# Substitutions in a minibinder against a DUF4259 protein

The target is a DUF4259 domain-containing protein from Actinomycetes, possibly a single domain of the full protein.

Target sequence: MGAWGVKALQSDEGLELLSAIEGLAAERSSVTADELVAAARNEGFLSDDPGDDEYLFDVTALALSEILTGDTDQLADPALGGVALEATAEGTRVLLAWLHRIRDSDEEDREYLELWVGDPEQAAHLEKTIAALEALSSGSAPASS

The starting minibinder has 85 residues: SEKELAEKKKKLYRKSSFKVDKFAKQQGLSESYRKFVALKFKSKFEELAKKYKNLKKLEIEAKKLIKESKELVIKIAKIQAKEEQ

Structure prediction before any mutation:
Amino acid sequence: MGAWGVKALQSDEGLELLSAIEGLAAERSSVTADELVAAARNEGFLSDDPGDDEYLFDVTALALSEILTGDTDQLADPALGGVALEATAEGTRVLLAWLHRIRDSDEEDREYLELWVGDPEQAAHLEKTIAALEALSSGSAPASS
Amino acid sequence: SEKELAEKKKKLYRKSSFKVDKFAKQQGLSESYRKFVALKFKSKFEELAKKYKNLKKLEIEAKKLIKESKELVIKIAKIQAKEEQ
């Protein structure tokens, strides 16, 4: 997989995930965080355990978080056709737990961190994304529209 | 095993691709040019992985591909600089 920026959606895996779940938005006005997580798991892009250190899963968790928080301006087309996104509790909790696990892991123990070692922009992006999810979880800010 | 070899090839690809993108970023390429370089590297690496079943030989060829990709990055950096004039 190649990456061309710090966002998970600026990578092969991020774009493959988006393509795999694109049908979720077909003929509907909104998609929930729970549905995003479920679709990613159904397609084999995410497991149930953030202790699972597979590179694909880390990229998926971050990419879904970017979608949910509206961090998608780098995409040529609106993510999921621009459908409204709802930060439902369980899916948001799953993504937060996953991103916390990435942040709190030793760099040598997780391939995602090994590849980004020493990159302060990636570390900042991860923290920014966590903060954005926390804001959605508290009900302080609306999900992206 | 076949599964184990496939996983080692994926890790080699990721490490090699990241080396090229770190160089592209260092050279100041736009995100659009970085994406172009990354996708071209992916295509060429996939051809090498089909051709070379032996992991050590694939590693040698990947190092050559990294060097070629860095040369492309330098050429693109010059093109990008002229576009900004």

The site takes in the target's N-terminal loop, M1 to G5, along with Q10, D12, E13, Y55 and a helix-and-loop stretch from E111 to E121. It mixes hydrophobic side chains, accessible backbone and acidic groups, and the binder faces it with its first two helices. All structures and outcomes here are computed, and none has been tested by experiment.

Each candidate is made from the baseline, the best design so far, and compared with it.

## F to Q at position 18

In the binder's first helix, F18 rests against target M1, A3, L115 and W116. Glutamine here is predicted to impair binding. It keeps the L115 contact and hydrogen-bonds to that residue's backbone, but gives up the other packing, probably too high a price in this setting.

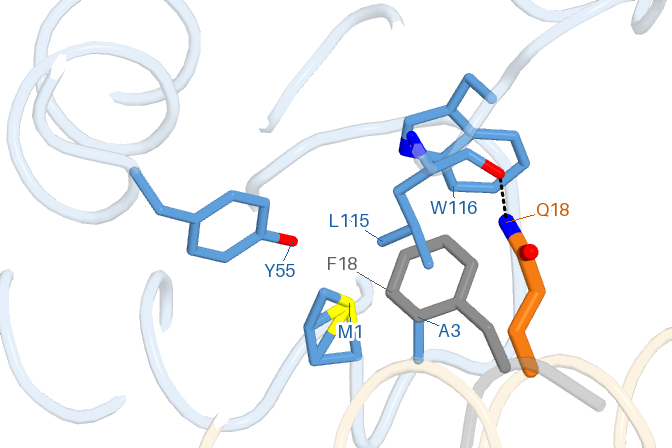
F to Q at position 18 near target M1, A3, L115 and W116, with the old side chain gray, the new one orange and target residues blue. Throughout, dashed lines are the polar contacts of just the one model drawn; the text follows the consensus of the predictions, so the two can differ.

## R to K at position 34

R34, in the binder's second helix, lies against target W4 and hydrogen-bonds to its backbone. With lysine, predicted binding is about the same. Both interactions survive, suggesting that either long, basic side chain serves. The baseline keeps arginine.

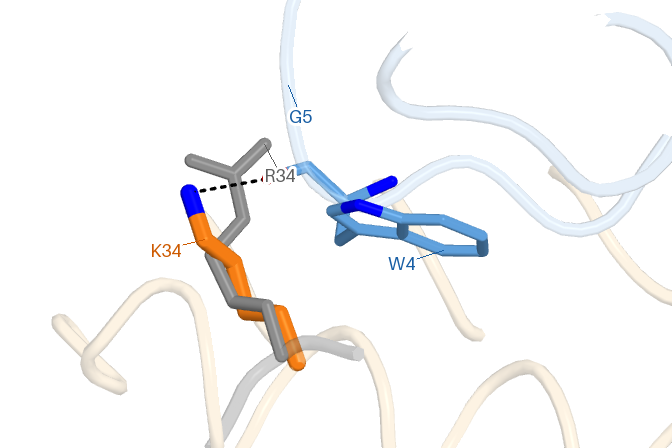
R to K at position 34, beside target W4 and G5.

## R to F at position 14 and E to L at position 31

Binder R14 touches target M1, Y55 and L115 and forms a salt bridge with E111, while binder E31 hydrogen-bonds to target Q10. The pair is predicted to impair binding severely. No reliable placement of the binder emerges, so there are no contacts to interpret, and neither substitution can take the blame alone.

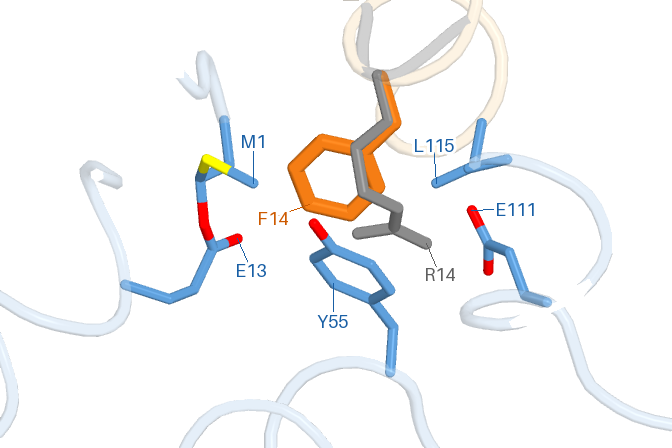
R to F at position 14, overlaid on the earlier design's pose near target M1, Y55, E111 and L115.

## E to M at position 31 and K to F at position 35

Binder E31 bonds to target Q10, and binder K35, a turn away, leans on target W4. Replacing both leaves predicted binding essentially unchanged. Methionine touches target W4 and Q10, and phenylalanine reaches W4 and L75. The extra hydrophobic contact may merely offset the lost hydrogen bond, and neither is kept.

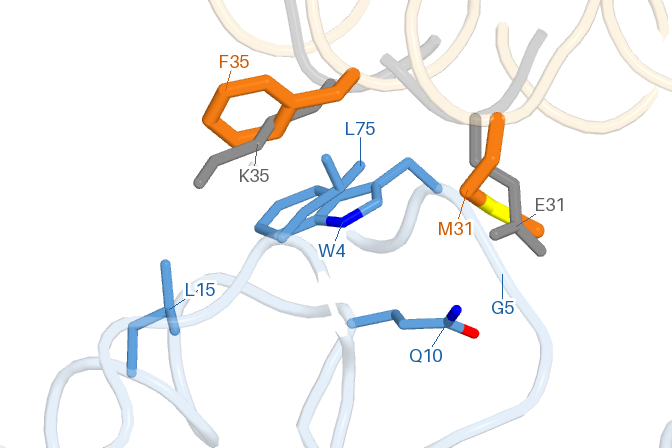
E to M at position 31 and K to F at position 35, near target W4, Q10 and L75.

## D to K at position 21

D21, in the binder's first helix, contacts only target A3. Lysine is predicted to impair binding sharply, and the complex cannot be modelled with confidence. Positive charge evidently does not suit every part of this acidic target, though there are no contacts to show why.

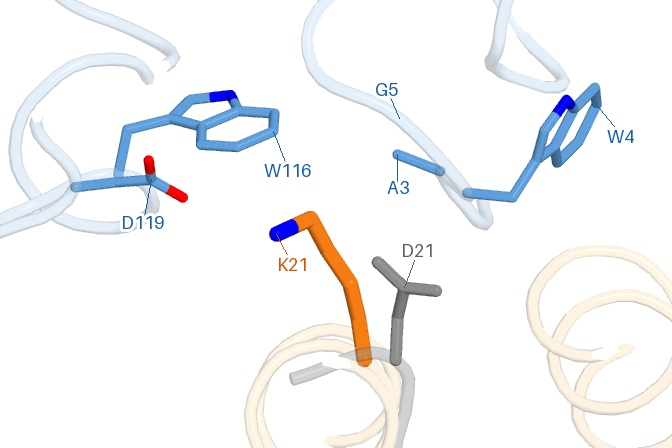
D to K at position 21, near target A3, W4, W116 and D119.

## D to F at position 21

The same aspartate beside target A3 now becomes aromatic. This is predicted to improve binding greatly, and the candidate becomes the baseline. The ring packs against target A3, W4, G5 and W116, spanning two segments of the site. Burying a nonpolar ring there probably outweighs the loss of binder K42's contacts with target D12 and E16.

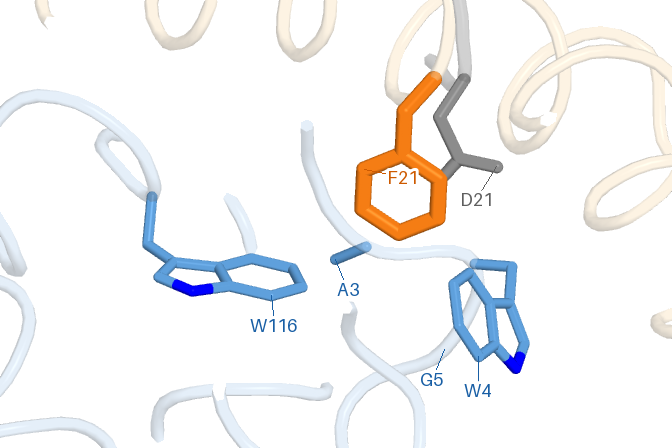
D to F at position 21, among target A3, W4, G5 and W116.

## R to M at position 14

In this baseline, binder R14 touches target Y55 and L115 and pairs with E111. Methionine is predicted to impair binding heavily. It touches all three but cannot form the salt bridge. That loss may matter, although binder K11 picks up a bridge to target E111, so the contacts do not explain the size of the drop.

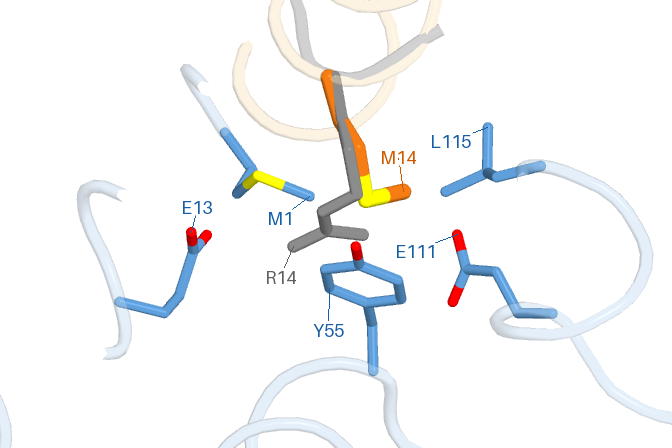
R to M at position 14, near target Y55, E111 and L115.

## N to G at position 54

Binder N54 sits in a loop and has no lasting contact with the target. Glycine makes no appreciable difference to predicted binding. It has no steady partner either, as expected away from the interface, and asparagine stays.

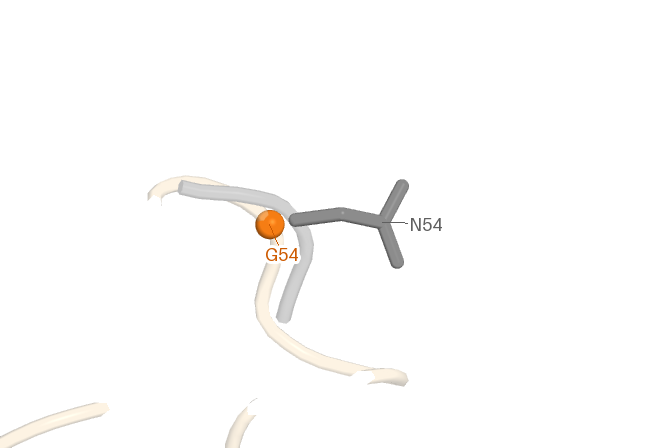
N to G at position 54, with no target residue close enough to draw.

## R to E at position 34

This candidate reverses the charge of binder R34, which holds target W4 through packing and a bond to its backbone. The reversal is predicted to impair binding drastically, leaving no trustworthy bound arrangement. Unlike arginine or lysine, glutamate cannot donate a side-chain hydrogen bond, and the acidic target may also repel it.

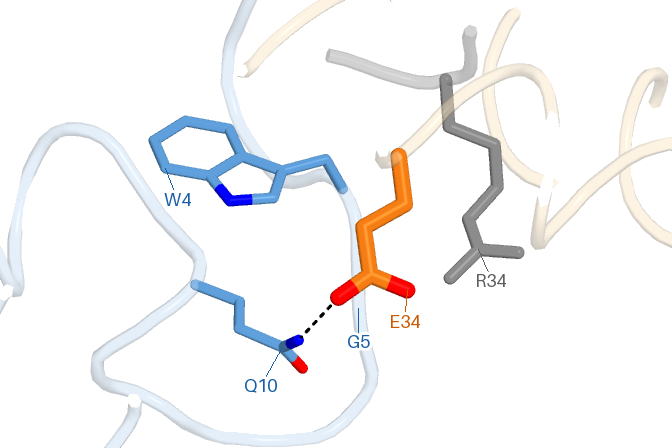
R to E at position 34, near target W4, G5 and Q10.

## R to H at position 14

Histidine replaces binder R14 in its place against target Y55, L115 and E111. The substitution is predicted to impair binding. The ring touches target M1, Y55 and L115 and hydrogen-bonds to E111 and the M1 backbone. These bonds may not repay the lost salt bridge here, though contacts also shift elsewhere.

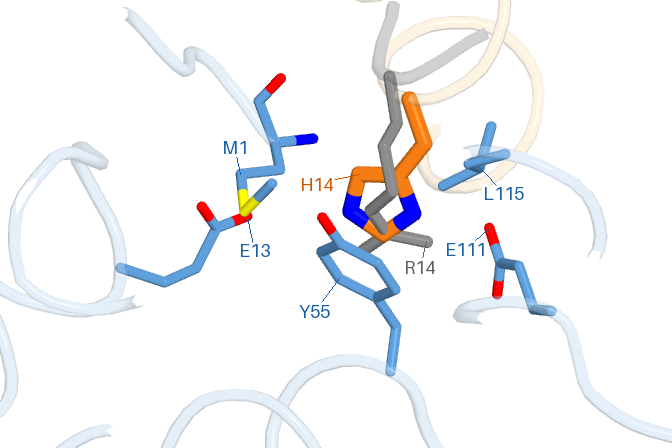
R to H at position 14, near target M1, Y55, E111 and L115.

## F to Y at position 21

Binder F21, lying across target A3, W4, G5 and W116, acquires a hydroxyl. Predicted binding holds steady. Tyrosine covers the same residues, which suggests that the aromatic ring is what counts. Phenylalanine remains in the baseline.

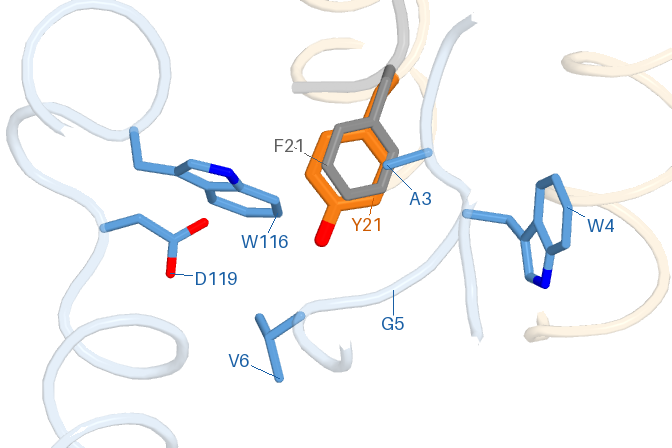
F to Y at position 21, among target A3, W4, G5 and W116.

## K to F at position 22 and A to H at position 38

Binder K22 hydrogen-bonds to the target backbone at L115 and V117, while binder A38 only grazes target A3 and W4. Together the substitutions are predicted to improve binding, and both are carried forward. Phenylalanine settles against target W116 and D119. Histidine touches target G2, W4 and D12 and hydrogen-bonds to D12. Both plausibly fill out the interface, but their contributions cannot be separated.

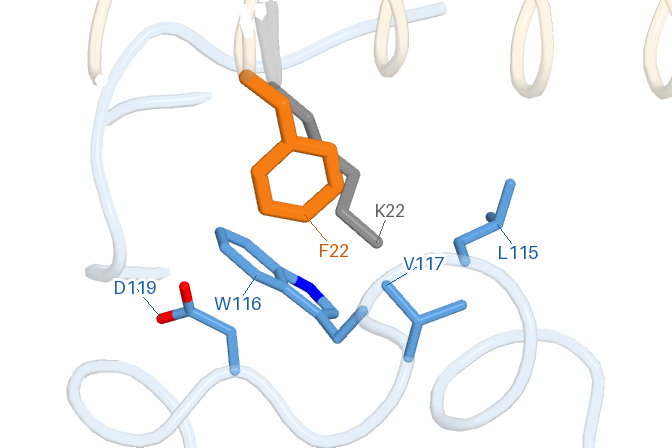
K to F at position 22, near target L115, W116, V117 and D119.

## F to Q at position 18, with binder F21, F22 and H38

Binder F18 now contacts target A3, L115 and W116. In this background glutamine is predicted to improve binding, and it joins the baseline. It touches target M1 and L115 and bonds to the L115 backbone, while binder R14 and S17 gain hydrogen bonds to the target backbone at M1 and G2.

The same substitution was unfavorable in the starting design. With binder F21 and F22 now covering target W116, a ring at 18 may be dispensable, letting a polar side chain pay off.

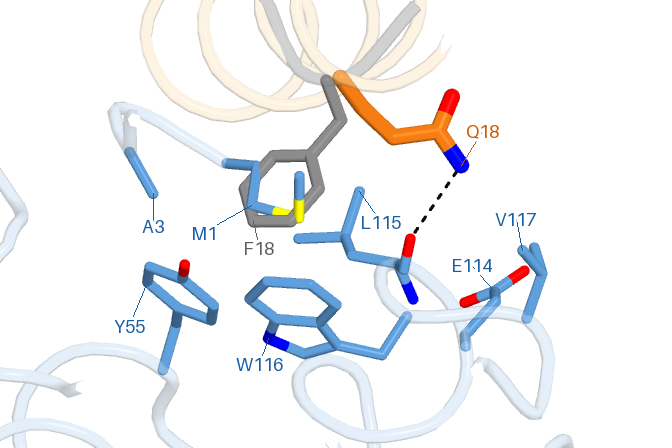
F to Q at position 18, near target M1, A3, L115 and W116.

## H to G at position 38

Binder H38 sits against target G2 and W4 and bonds to D12. Removing its side chain is predicted to impair binding greatly. Glycine makes no persistent contact, and the recently gained bonds from binder R14 and S17 disappear. Lost packing and hydrogen bonding probably combine with glycine's tendency to loosen a helix.

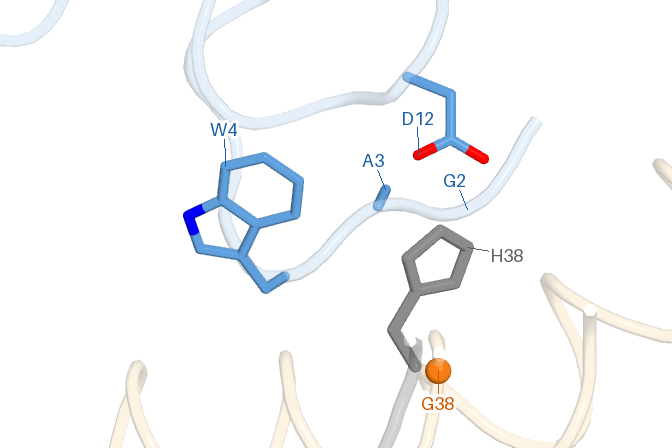
H to G at position 38, near target G2, A3, W4 and D12.

## R to H at position 14 and K to H at position 42

Binder R14 touches target M1, Y55 and L115, pairs with E111 and shares a backbone-to-backbone bond with M1. Binder K42 forms a salt bridge with target D12. The double substitution is predicted to bind about as well, and is not adopted. Binder H14 keeps the packing and backbone bond and adds a hydrogen bond to target E13, while binder H42 just brushes target D12. Neither salt bridge appears indispensable here.

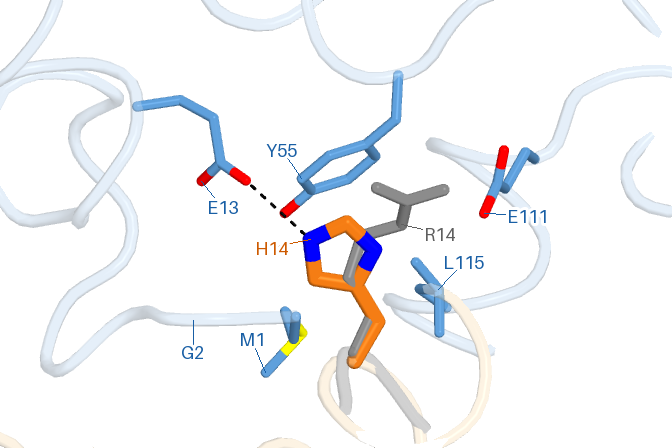
R to H at position 14, near target M1, E13, Y55 and L115.

## K to N at position 11

K11, in the binder's first helix, makes only glancing contact with target E111. Asparagine has little effect on predicted binding and is not kept. Its contact is just as faint, consistent with a position on the rim.

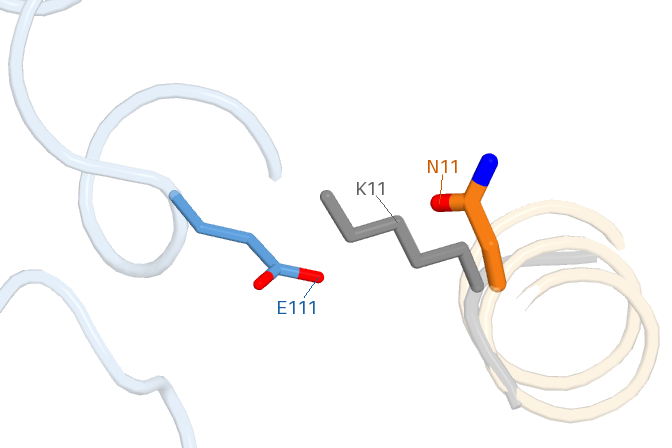
K to N at position 11, beside target E111.

## Y to H at position 13 and R to V at position 34

Binder Y13 hydrogen-bonds to target D12, and binder R34 lies on target W4 and bonds to its backbone. This combination is predicted to impair binding. Histidine instead touches target M1 and bonds to its backbone, while valine keeps only the packing on W4. Either lost hydrogen bond could contribute, as could the accompanying loss of bonds from binder R14 and S17.

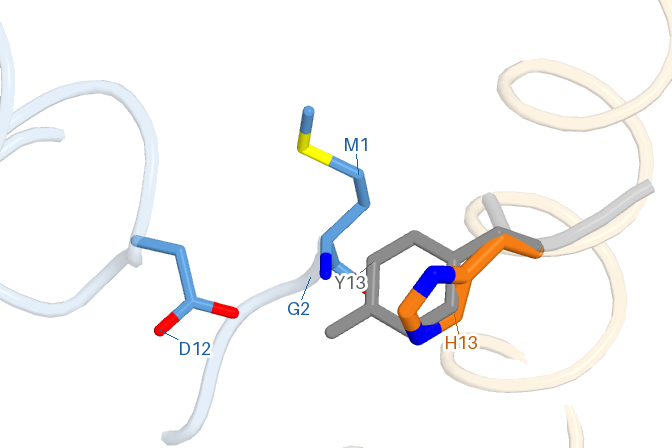
Y to H at position 13, near target M1, G2 and D12.

## F to Q at position 21 and H to T at position 38

Binder F21 spans target M1, A3, W4, G5 and W116, and binder H38 meets target G2, W4 and D12. Exchanging both rings is predicted to impair binding by a wide margin. Both new residues touch the target's N-terminal loop and bond to its A3 backbone, but the rings' links to W116 and D12 are gone. Those links probably matter more, though the blame cannot be divided.

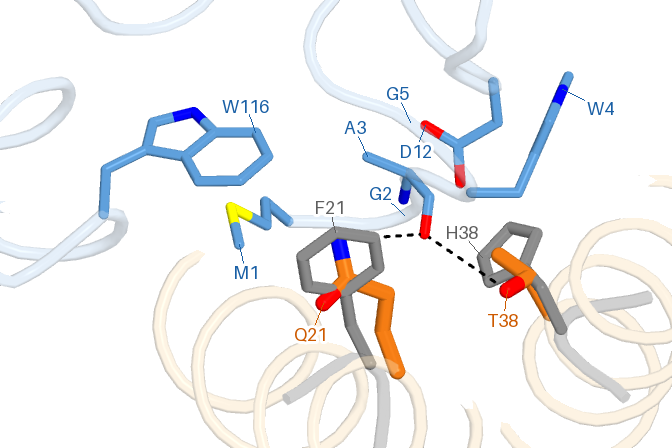
F to Q at position 21 and H to T at position 38, near target A3, W4, D12 and W116.

## R to L at position 14

Leucine replaces binder R14, which contacts target M1, Y55 and L115 and pairs with E111. Predicted binding stays level, and the baseline is unchanged. Leucine preserves the packing and the backbone bond to target M1, while binder K10 and K11 form salt bridges with target E13 and E111. These may compensate, although a K11 bridge did not rescue methionine earlier, so the changed background or side-chain shape may matter too.

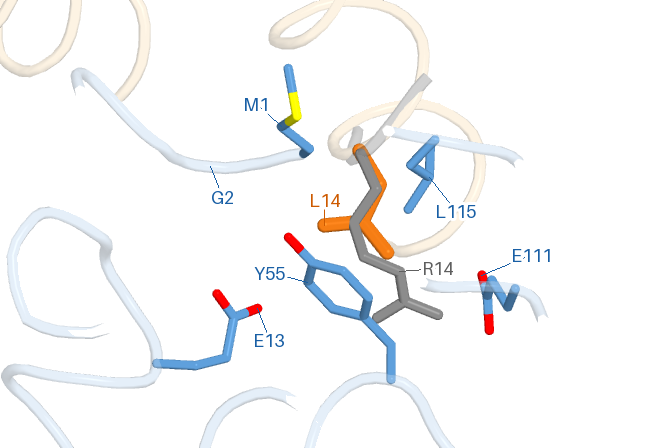
R to L at position 14, near target M1, E13, Y55, E111 and L115.

## The resulting design

The best design carries F to Q at position 18, D to F at position 21, K to F at position 22 and A to H at position 38. It is predicted to bind far better than the start, with a confidently modelled interface.

Final sequence: SEKELAEKKKKLYRKSSQKVFFFAKQQGLSESYRKFVHLKFKSKFEELAKKYKNLKKLEIEAKKLIKESKELVIKIAKIQAKEEQ

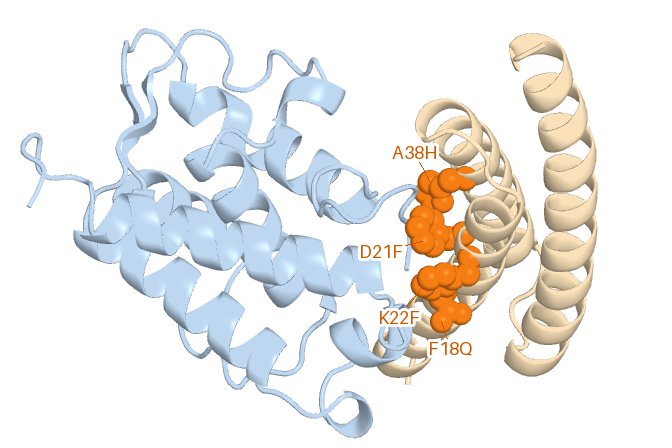
The final complex, with the target pale blue, the binder pale orange and side chains that differ from the start as orange spheres.

## What this target wants from a binder

Above all, the predictions favor phenylalanine or tyrosine at binder position 21, joining the target's N-terminal loop to W116. They favor histidine at 38, reaching target W4 and D12, in company with phenylalanine at 22. With those in place, glutamine is preferred at 18, where it bonds to the target's L115 backbone.

Binder position 34 suits a long, basic hydrogen-bond donor against target W4. Arginine is the dependable choice at 14, although the later interface accepts leucine, or histidine alongside histidine at 42. Positions 11, 31, 35 and 54 show some latitude.

The predictions argue against a charged residue at 21, glutamate at 34 and glycine at 38, and against removing the ring at 18 before other side chains cover target W116.